Interviewer: The target is a bacterial four helix bundle protein: MKPHQNLEVWKQSFALVKKLYILTSTFPLEERFGLISQIRRACTSIPVNIAEGAARRSDKELQQFLYIALGSASELDTLLLLATELNFLSAKEFELISIDLDSIFKLLLGFINMVKKRIKV

The starting design is a 70-residue minibinder: MSEEEKIQMELKLRGLRAAIKEFVSSESLQNNDKAKKVIYKMIKRFIEKFGEGNLSEEDLELIKKFYELA

In silico complex, binder last:
């Protein structure tokens, strides 16, 4: 078993990927290489970068990968808002996903802050 | 600006870049009036809150492309 698989933030981000693949499968097919592709890229980037960071020996490298994951979460949030405004995603669906995404934001920021403290002399 | 405010600004900018890049690469979005309005609002809100000085030359070029296509 890998250390990242016991992390709450990894578990939640992995679960979010599954939900978003299902939700984006209902988007118009002309978005297959547009919003569908970009939402799926952004959401899968989160657990992948958490896992990459957890595999590194250096806290500085860990921090960099966690920041990449955080940036991907922000990209995802904005792309989901756009999809909602375009009516590809209902307001209720966006609300439920936003609860999950807000939790991921908080866990990532907390993890980054903890790692920052470990790096300081 | 506080470290927390810098982080929030950078996160908002990441989202803005993603939205504009998708618009610039998508003929479907370029023909969608809602998409134009949403992204225009995102740009205005960012500048009003954080100022134009926090946008790189690359960011400004991306925003210029949005205005040319919108």
């Amino acid at each position: 078993m890998k250390p990242h698989q016991n992390l709450e933030v990894w578990k939640q981000s992995f679960a979010l990927v599954k939900k978003l693949y299902i939700l984006t499968s209902t988007f118009p097919l002309e978005e297959r290489f547009g919003l569908i592709s970009q939402i799926r890229r952004a959401c899968t980037s989160i657990p992948v970068n958490i896992a990459e960071g957890a595999a590194r020996r250096s806290d500085k490298e860990l921090q960099q990968f966690l920041y990449i994951a955080l940036g991907s979460a922000s990209e995802l949030d904005t792309l989901l808002l756009l999809a909602t405004e375009l009516n590809f995603l209902s307001a209720k669906e966006f609300e439920l996903i936003s609860i999950d995404l807000d939790s991921i934001f908080k866990l990532l920021l907390g993890f980054i802050n903890m790692v920052k403290k470990r790096i300081k002399v | 600006m506080s470290e927390e405010e810098k982080i929030q600004m950078e996160l908002k900018l990441r989202g803005l870049r993603a939205a504009i890049k998708e618009f610039v690469s998508s003929e479907s979005l370029q023909n969608n009036d809602k998409a134009k309005k949403v992204i225009y609002k995102m740009i205005k809100r960012f500048i009003e809150k954080f100022g134009e000085g926090n946008l790189s030359e690359e960011d400004l070029e991306l925003i210029k492309k949005f205005y040319e296509l919108a």

Where do they meet?

Designer: Mainly the binder's first and third helices lie against a helical stretch of the target, from Leu70 to Glu85, with further contacts around target Glu31 and Leu35. Every structure and binding effect here is computed, not measured.

Interviewer: Each mutant is compared with the baseline, the best design so far. Briefly: E3W+K12R+E22K+N32F and binding?

Designer: Greatly impairs it, the model predicts. Lys22 would remove a like-charge pairing with target Glu31, but no reliable complex emerges, so the cause is unclear.

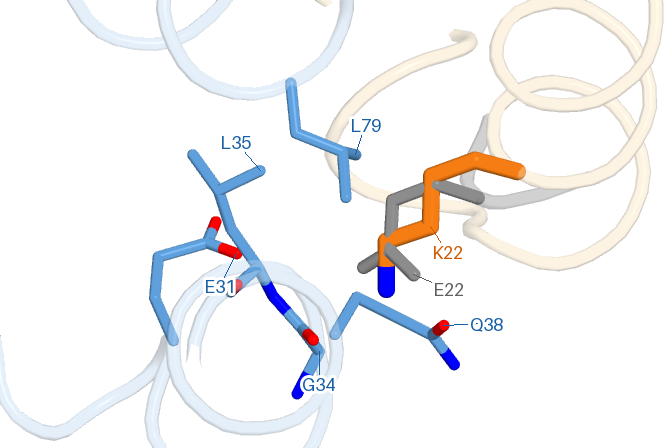
E22K near target Glu31 and Leu35, with the old side chain gray, the new one orange and target residues blue. In every panel, a dashed line is a polar contact in that particular model; the discussion ignores those that don't recur across predictions.

Interviewer: Is binding preserved in L16S+S28H+V38R+M42H?

Designer: No, predicted binding collapses, leaving the placement uncertain. Binder Val38 and Met42 normally cover target Leu82 and Leu81, and polar replacements may suit that greasy patch poorly.

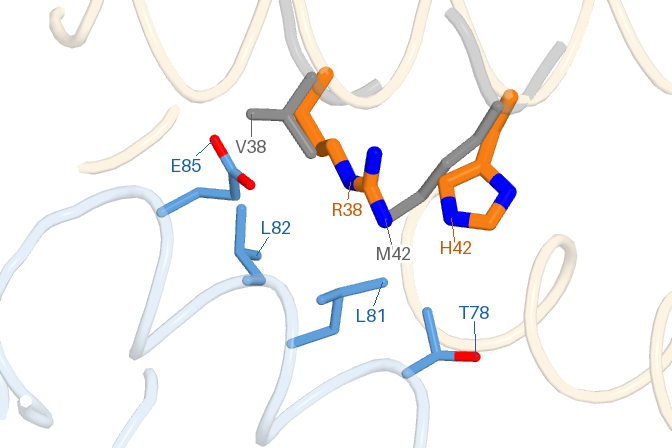
V38R and M42H beside target Thr78, Leu81, Leu82 and Glu85.

Interviewer: Tighter or looser after I7L+S28H?

Designer: Tighter, as modelled, and this becomes the baseline. Ile7 only grazes target Leu109, whereas Leu7 rests against target Tyr67 and Leu70. His28 keeps serine's hydrogen bond to target Glu31 and adds packing there and on Glu30. Binder Glu3 also gains a salt bridge to target Lys116. Either substitution could be responsible.

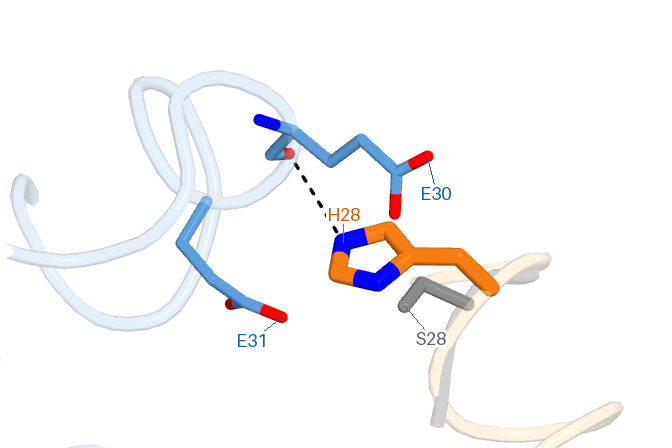
S28H beside target Glu30 and Glu31.

Interviewer: After G15T+A35K, does binding go down?

Designer: Yes, steeply in the prediction, with no dependable arrangement. Binder Gly15 lies near target Ser74, Glu75 and Thr78, and binder Ala35 near Leu82 and Leu86. Larger side chains may not fit.

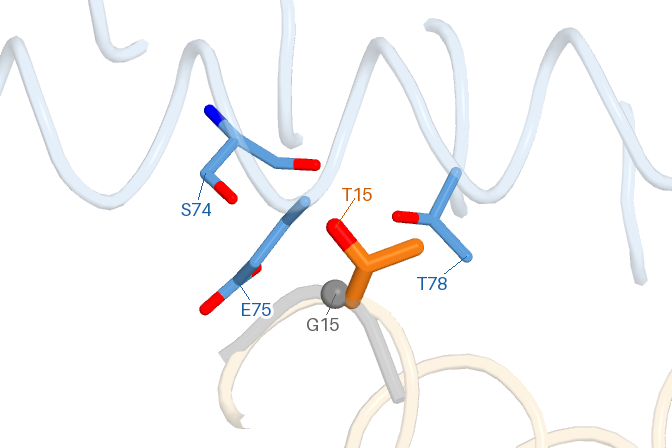
G15T, laid onto the earlier pose, by target Ser74, Glu75 and Thr78.

Interviewer: Briefly: E22L and binding?

Designer: Improves it in the model, giving a new baseline. Leucine keeps the packing on target Gly34 and Leu35 without putting a negative charge near target Glu31. That apparently outweighs losing hydrogen bonds from position 22 to the Leu35 backbone and from binder His28 to Glu31.

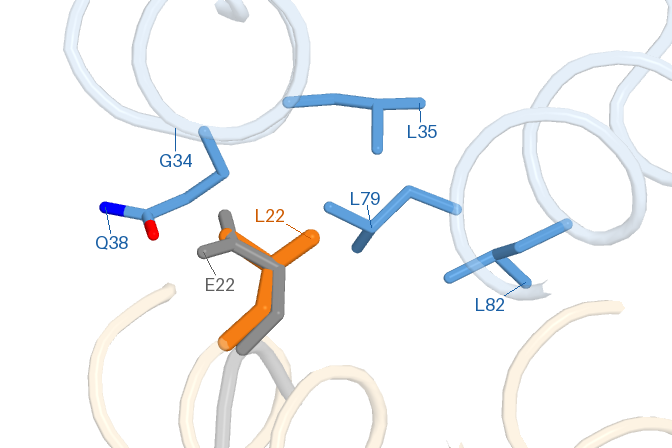
E22L among target Gly34, Leu35, Gln38, Leu79 and Leu82.

Interviewer: Does binding survive G15Y+L29F+K34A+V38T?

Designer: No, it is predicted to fall sharply, and the complex is unresolved. Tyrosine may crowd position 15, while alanine would shorten binder Lys34, which reaches target Glu85 and Leu86. The four effects can't be separated.

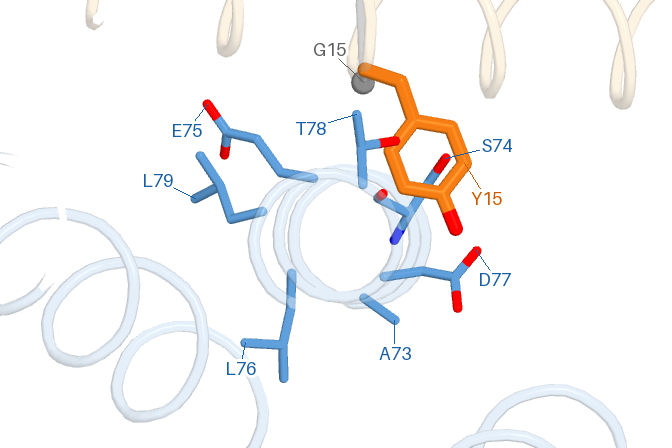
G15Y, laid onto the earlier pose, against target Ala73 through Leu79.

Interviewer: Tighter or looser with R14H+S25V+E27K+L29A?

Designer: Tighter by prediction, so all four enter the baseline. His14 stays on target Gly71 but gives up arginine's salt bridge to Glu75. Val25 brushes target Phe33, Gly34 and Gln38, Lys27 makes no lasting contact, and Ala29 settles onto target Leu86. Binder Lys34 loses its hydrogen bond to target Glu85, but binder Leu22 now also reaches target Gln38, Leu79 and Leu82. Closer seating may explain the gain.

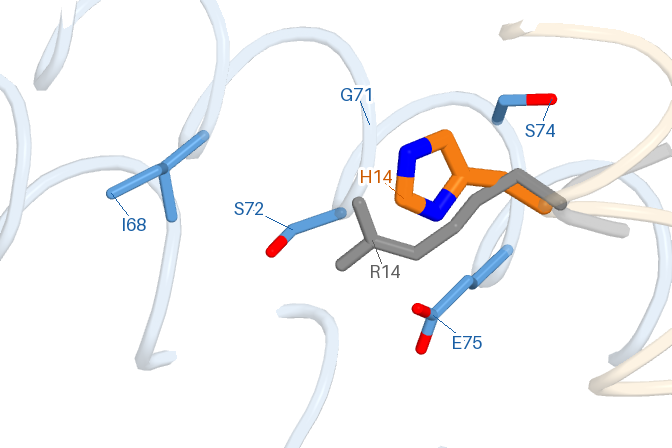
R14H near target Gly71, Ser74 and Glu75.

Interviewer: Does E3L lower binding?

Designer: No, computed binding stays about level, and the baseline stands. The salt bridge to target Lys116 disappears with nothing replacing it, so it seems dispensable.

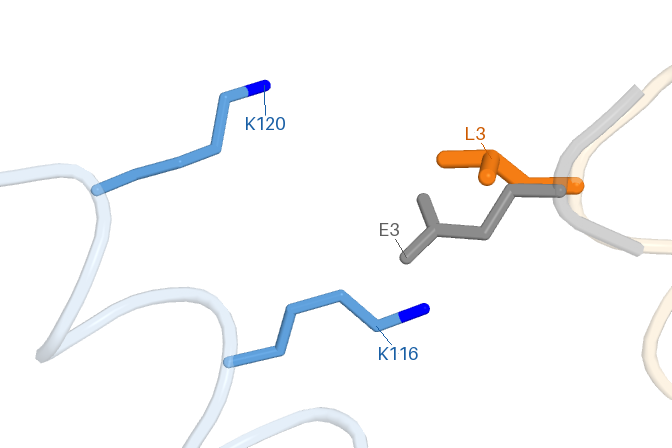
E3L near target Lys116 and Lys120.

Interviewer: Briefly: S26D+A29F?

Designer: A large predicted loss. Binder Ser26, in a loop, hydrogen-bonds to target Glu31, whereas aspartate confronts it with like charge. Phe29 adds contact with target Leu82, but binder Leu22 loses target Gln38, Leu79 and Leu82. Repulsion, bulk or both could be at work.

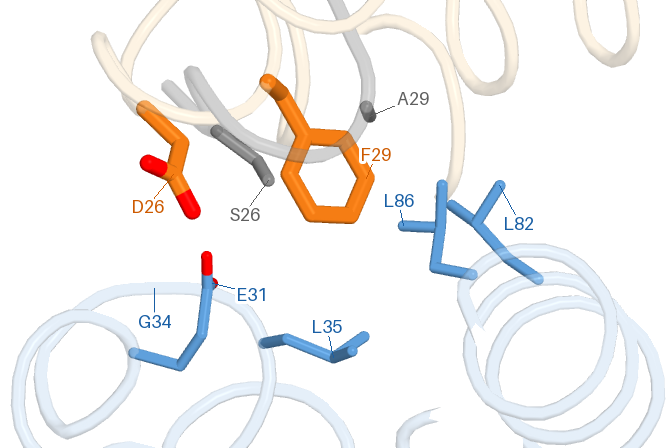
A29F and S26D near target Glu31, Leu82 and Leu86.

Interviewer: Is binding preserved in L7F+K21Q?

Designer: No, the model has it reduced. Phe7 keeps target Tyr67 and Leu70 and adds Leu109, but binder Leu11 stops packing on target Ser74. Position 21 skims target Gln38 either way. Perhaps the ring nudges the first helix away.

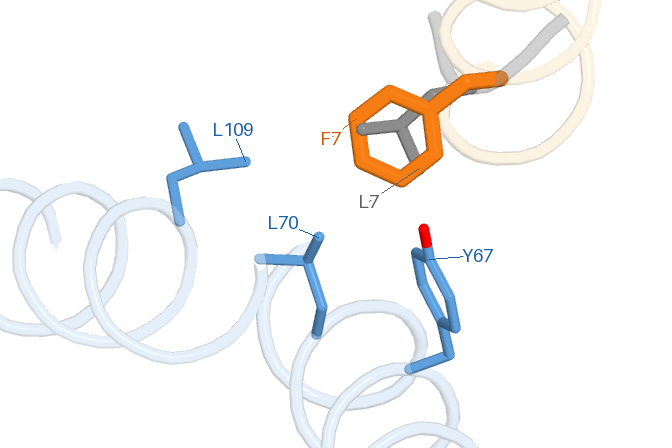
L7F beside target Tyr67, Leu70 and Leu109.

Interviewer: Tighter or looser after A29M?

Designer: Much looser, as computed. Methionine still touches target Leu86, but binder Leu7 loses target Tyr67 and Leu70, and binder Leu22 loses target Gln38. The longer side chain probably shifts the whole binder.

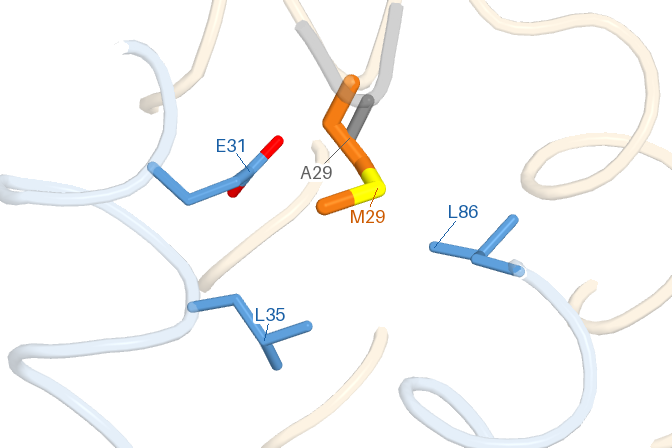
A29M near target Glu31, Leu35 and Leu86, with the old binder laid onto the new pose.

Interviewer: Does binding drop with L22R?

Designer: Yes, drastically in the prediction, which finds no trustworthy pose. Binder Leu22 nestles among target Leu35, Leu79 and Leu82, where a long, charged side chain would presumably be costly to bury.

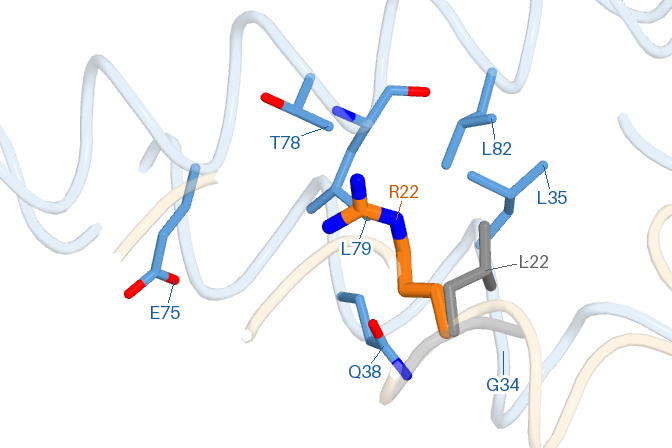
L22R, laid onto the earlier pose, among target Leu35, Gln38, Leu79 and Leu82.

Interviewer: Briefly: G15Q+N32R and binding?

Designer: Severely impairs it, by prediction. Gln15 gains a hydrogen bond to target Ser74 and packs on Ser74 and Thr78. However, Arg32 loses asparagine's contact with target Leu86, and binder Leu22, Ser26 and His28 all shed contacts. Glutamine may prop the helices apart, though arginine could share the blame.

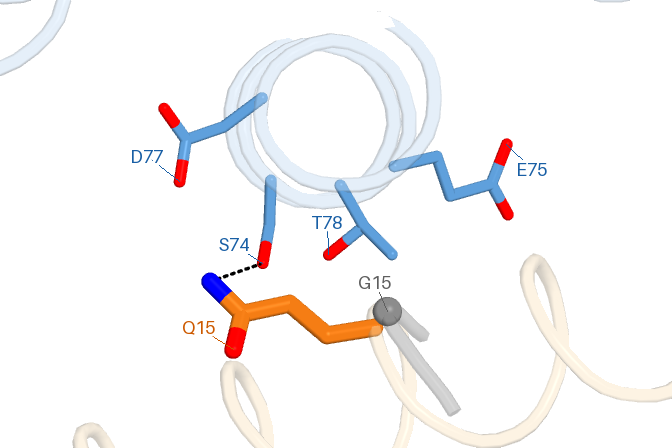
G15Q beside target Ser74, Glu75, Asp77 and Thr78.

Interviewer: Is binding retained in H14T+S26N?

Designer: No, modelled binding is far weaker. Thr14 still meets target Gly71, and Asn26 still hydrogen-bonds to target Glu31. The losses lie elsewhere: binder Ala18 leaves target Leu79, and binder Leu22 leaves Gly34 and Gln38.

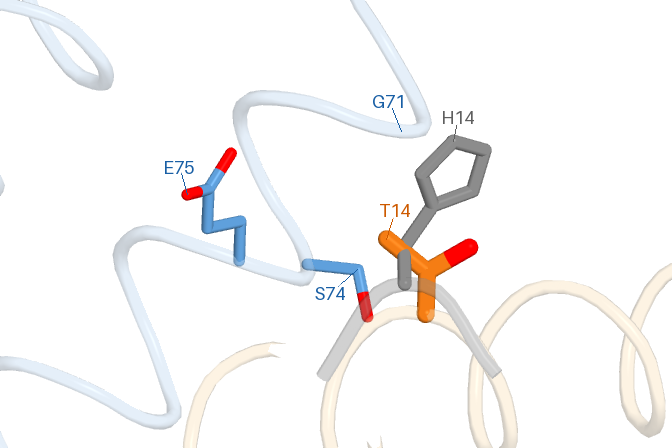
H14T near target Gly71, Ser74 and Glu75.

Interviewer: Tighter or looser with L7A+H14M+K34R+M42I?

Designer: Looser, the model says. Met14 adds packing on target Glu75, Arg34 forms a salt bridge and backbone hydrogen bond with target Glu85, and binder Ile39 reaches target Leu82. But Ala7 abandons target Tyr67 and Leu70, Ile42 only grazes target Thr78, and binder Glu3's salt bridge goes. The lost hydrophobic packing plausibly outweighs the gains.

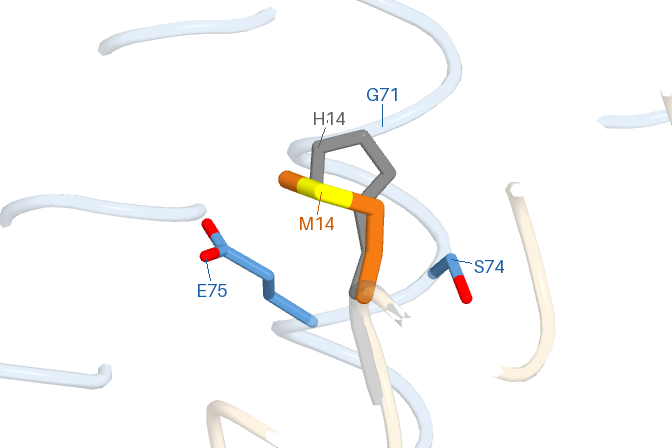
H14M near target Gly71, Ser74 and Glu75.

Interviewer: Does S26N alone bring binding down?

Designer: Yes, the predicted drop is large, so it could account for the H14T+S26N result. The hydrogen bond to target Glu31 survives, but binder His28 stops packing on target Pro28 and Glu31, and binder Leu22 leaves target Gly34. Serine's compactness seems to matter.

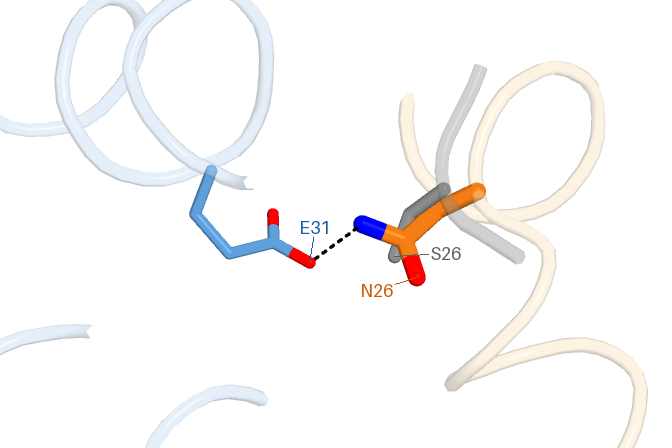
S26N beside target Glu31.

Interviewer: Briefly: E3T and binding?

Designer: Essentially no predicted effect, so the baseline stays. Threonine trades the salt bridge for a glancing contact with target Lys116. As with leucine, the charge is hardly missed.

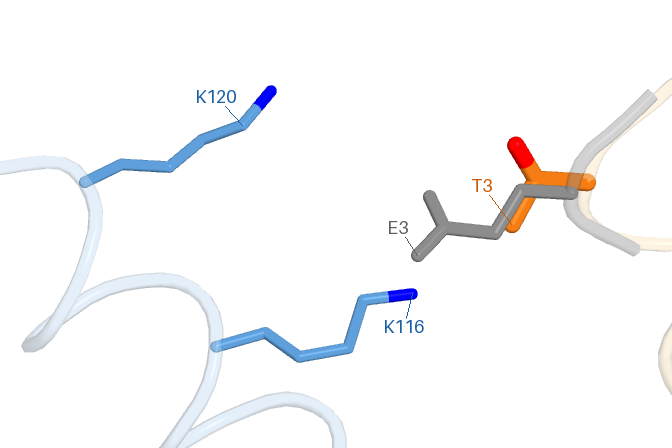
E3T near target Lys116 and Lys120.

Interviewer: Which design comes out best overall?

Designer: The one carrying I7L+R14H+E22L+S25V+E27K+S28H+L29A, with a confidently modelled interface and far better predicted binding than the start: MSEEEKLQMELKLHGLRAAIKLFVVSKHAQNNDKAKKVIYKMIKRFIEKFGEGNLSEEDLELIKKFYELA

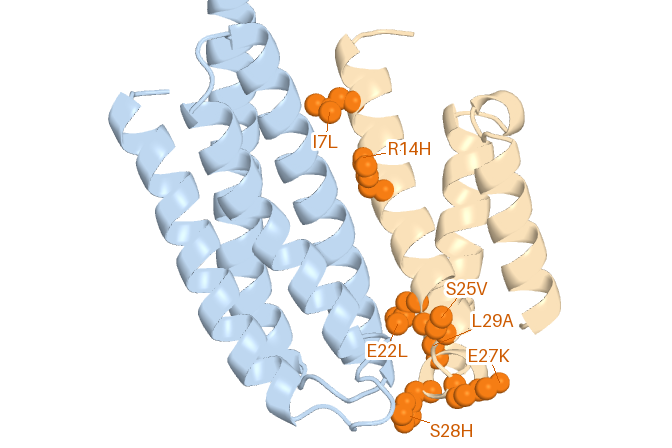
The final complex, target pale blue and binder pale orange, with side chains that differ from the start as orange spheres.

Interviewer: What does this target want from a binder?

Designer: The predictions favor close, largely hydrophobic packing. Leucine at binder position 22 fills the patch formed by target Leu35, Leu79 and Leu82, where glutamate does less well and arginine far worse. Leu7 and Leu11 cover target Tyr67, Leu70 and Ser74, while Val38 and Met42 cover Leu82 and Thr78.

They also favor small binder residues where the fit looks close: Ala29 against target Leu86, Ser26 hydrogen-bonding to target Glu31 alongside binder His28, and probably Gly15, though it is never changed alone. Position 3 tolerates leucine or threonine. Avoid burying charge at 22, placing acids near target Glu31, and adding bulk at 15, 26 or 29, where a new contact can come at the expense of packing elsewhere.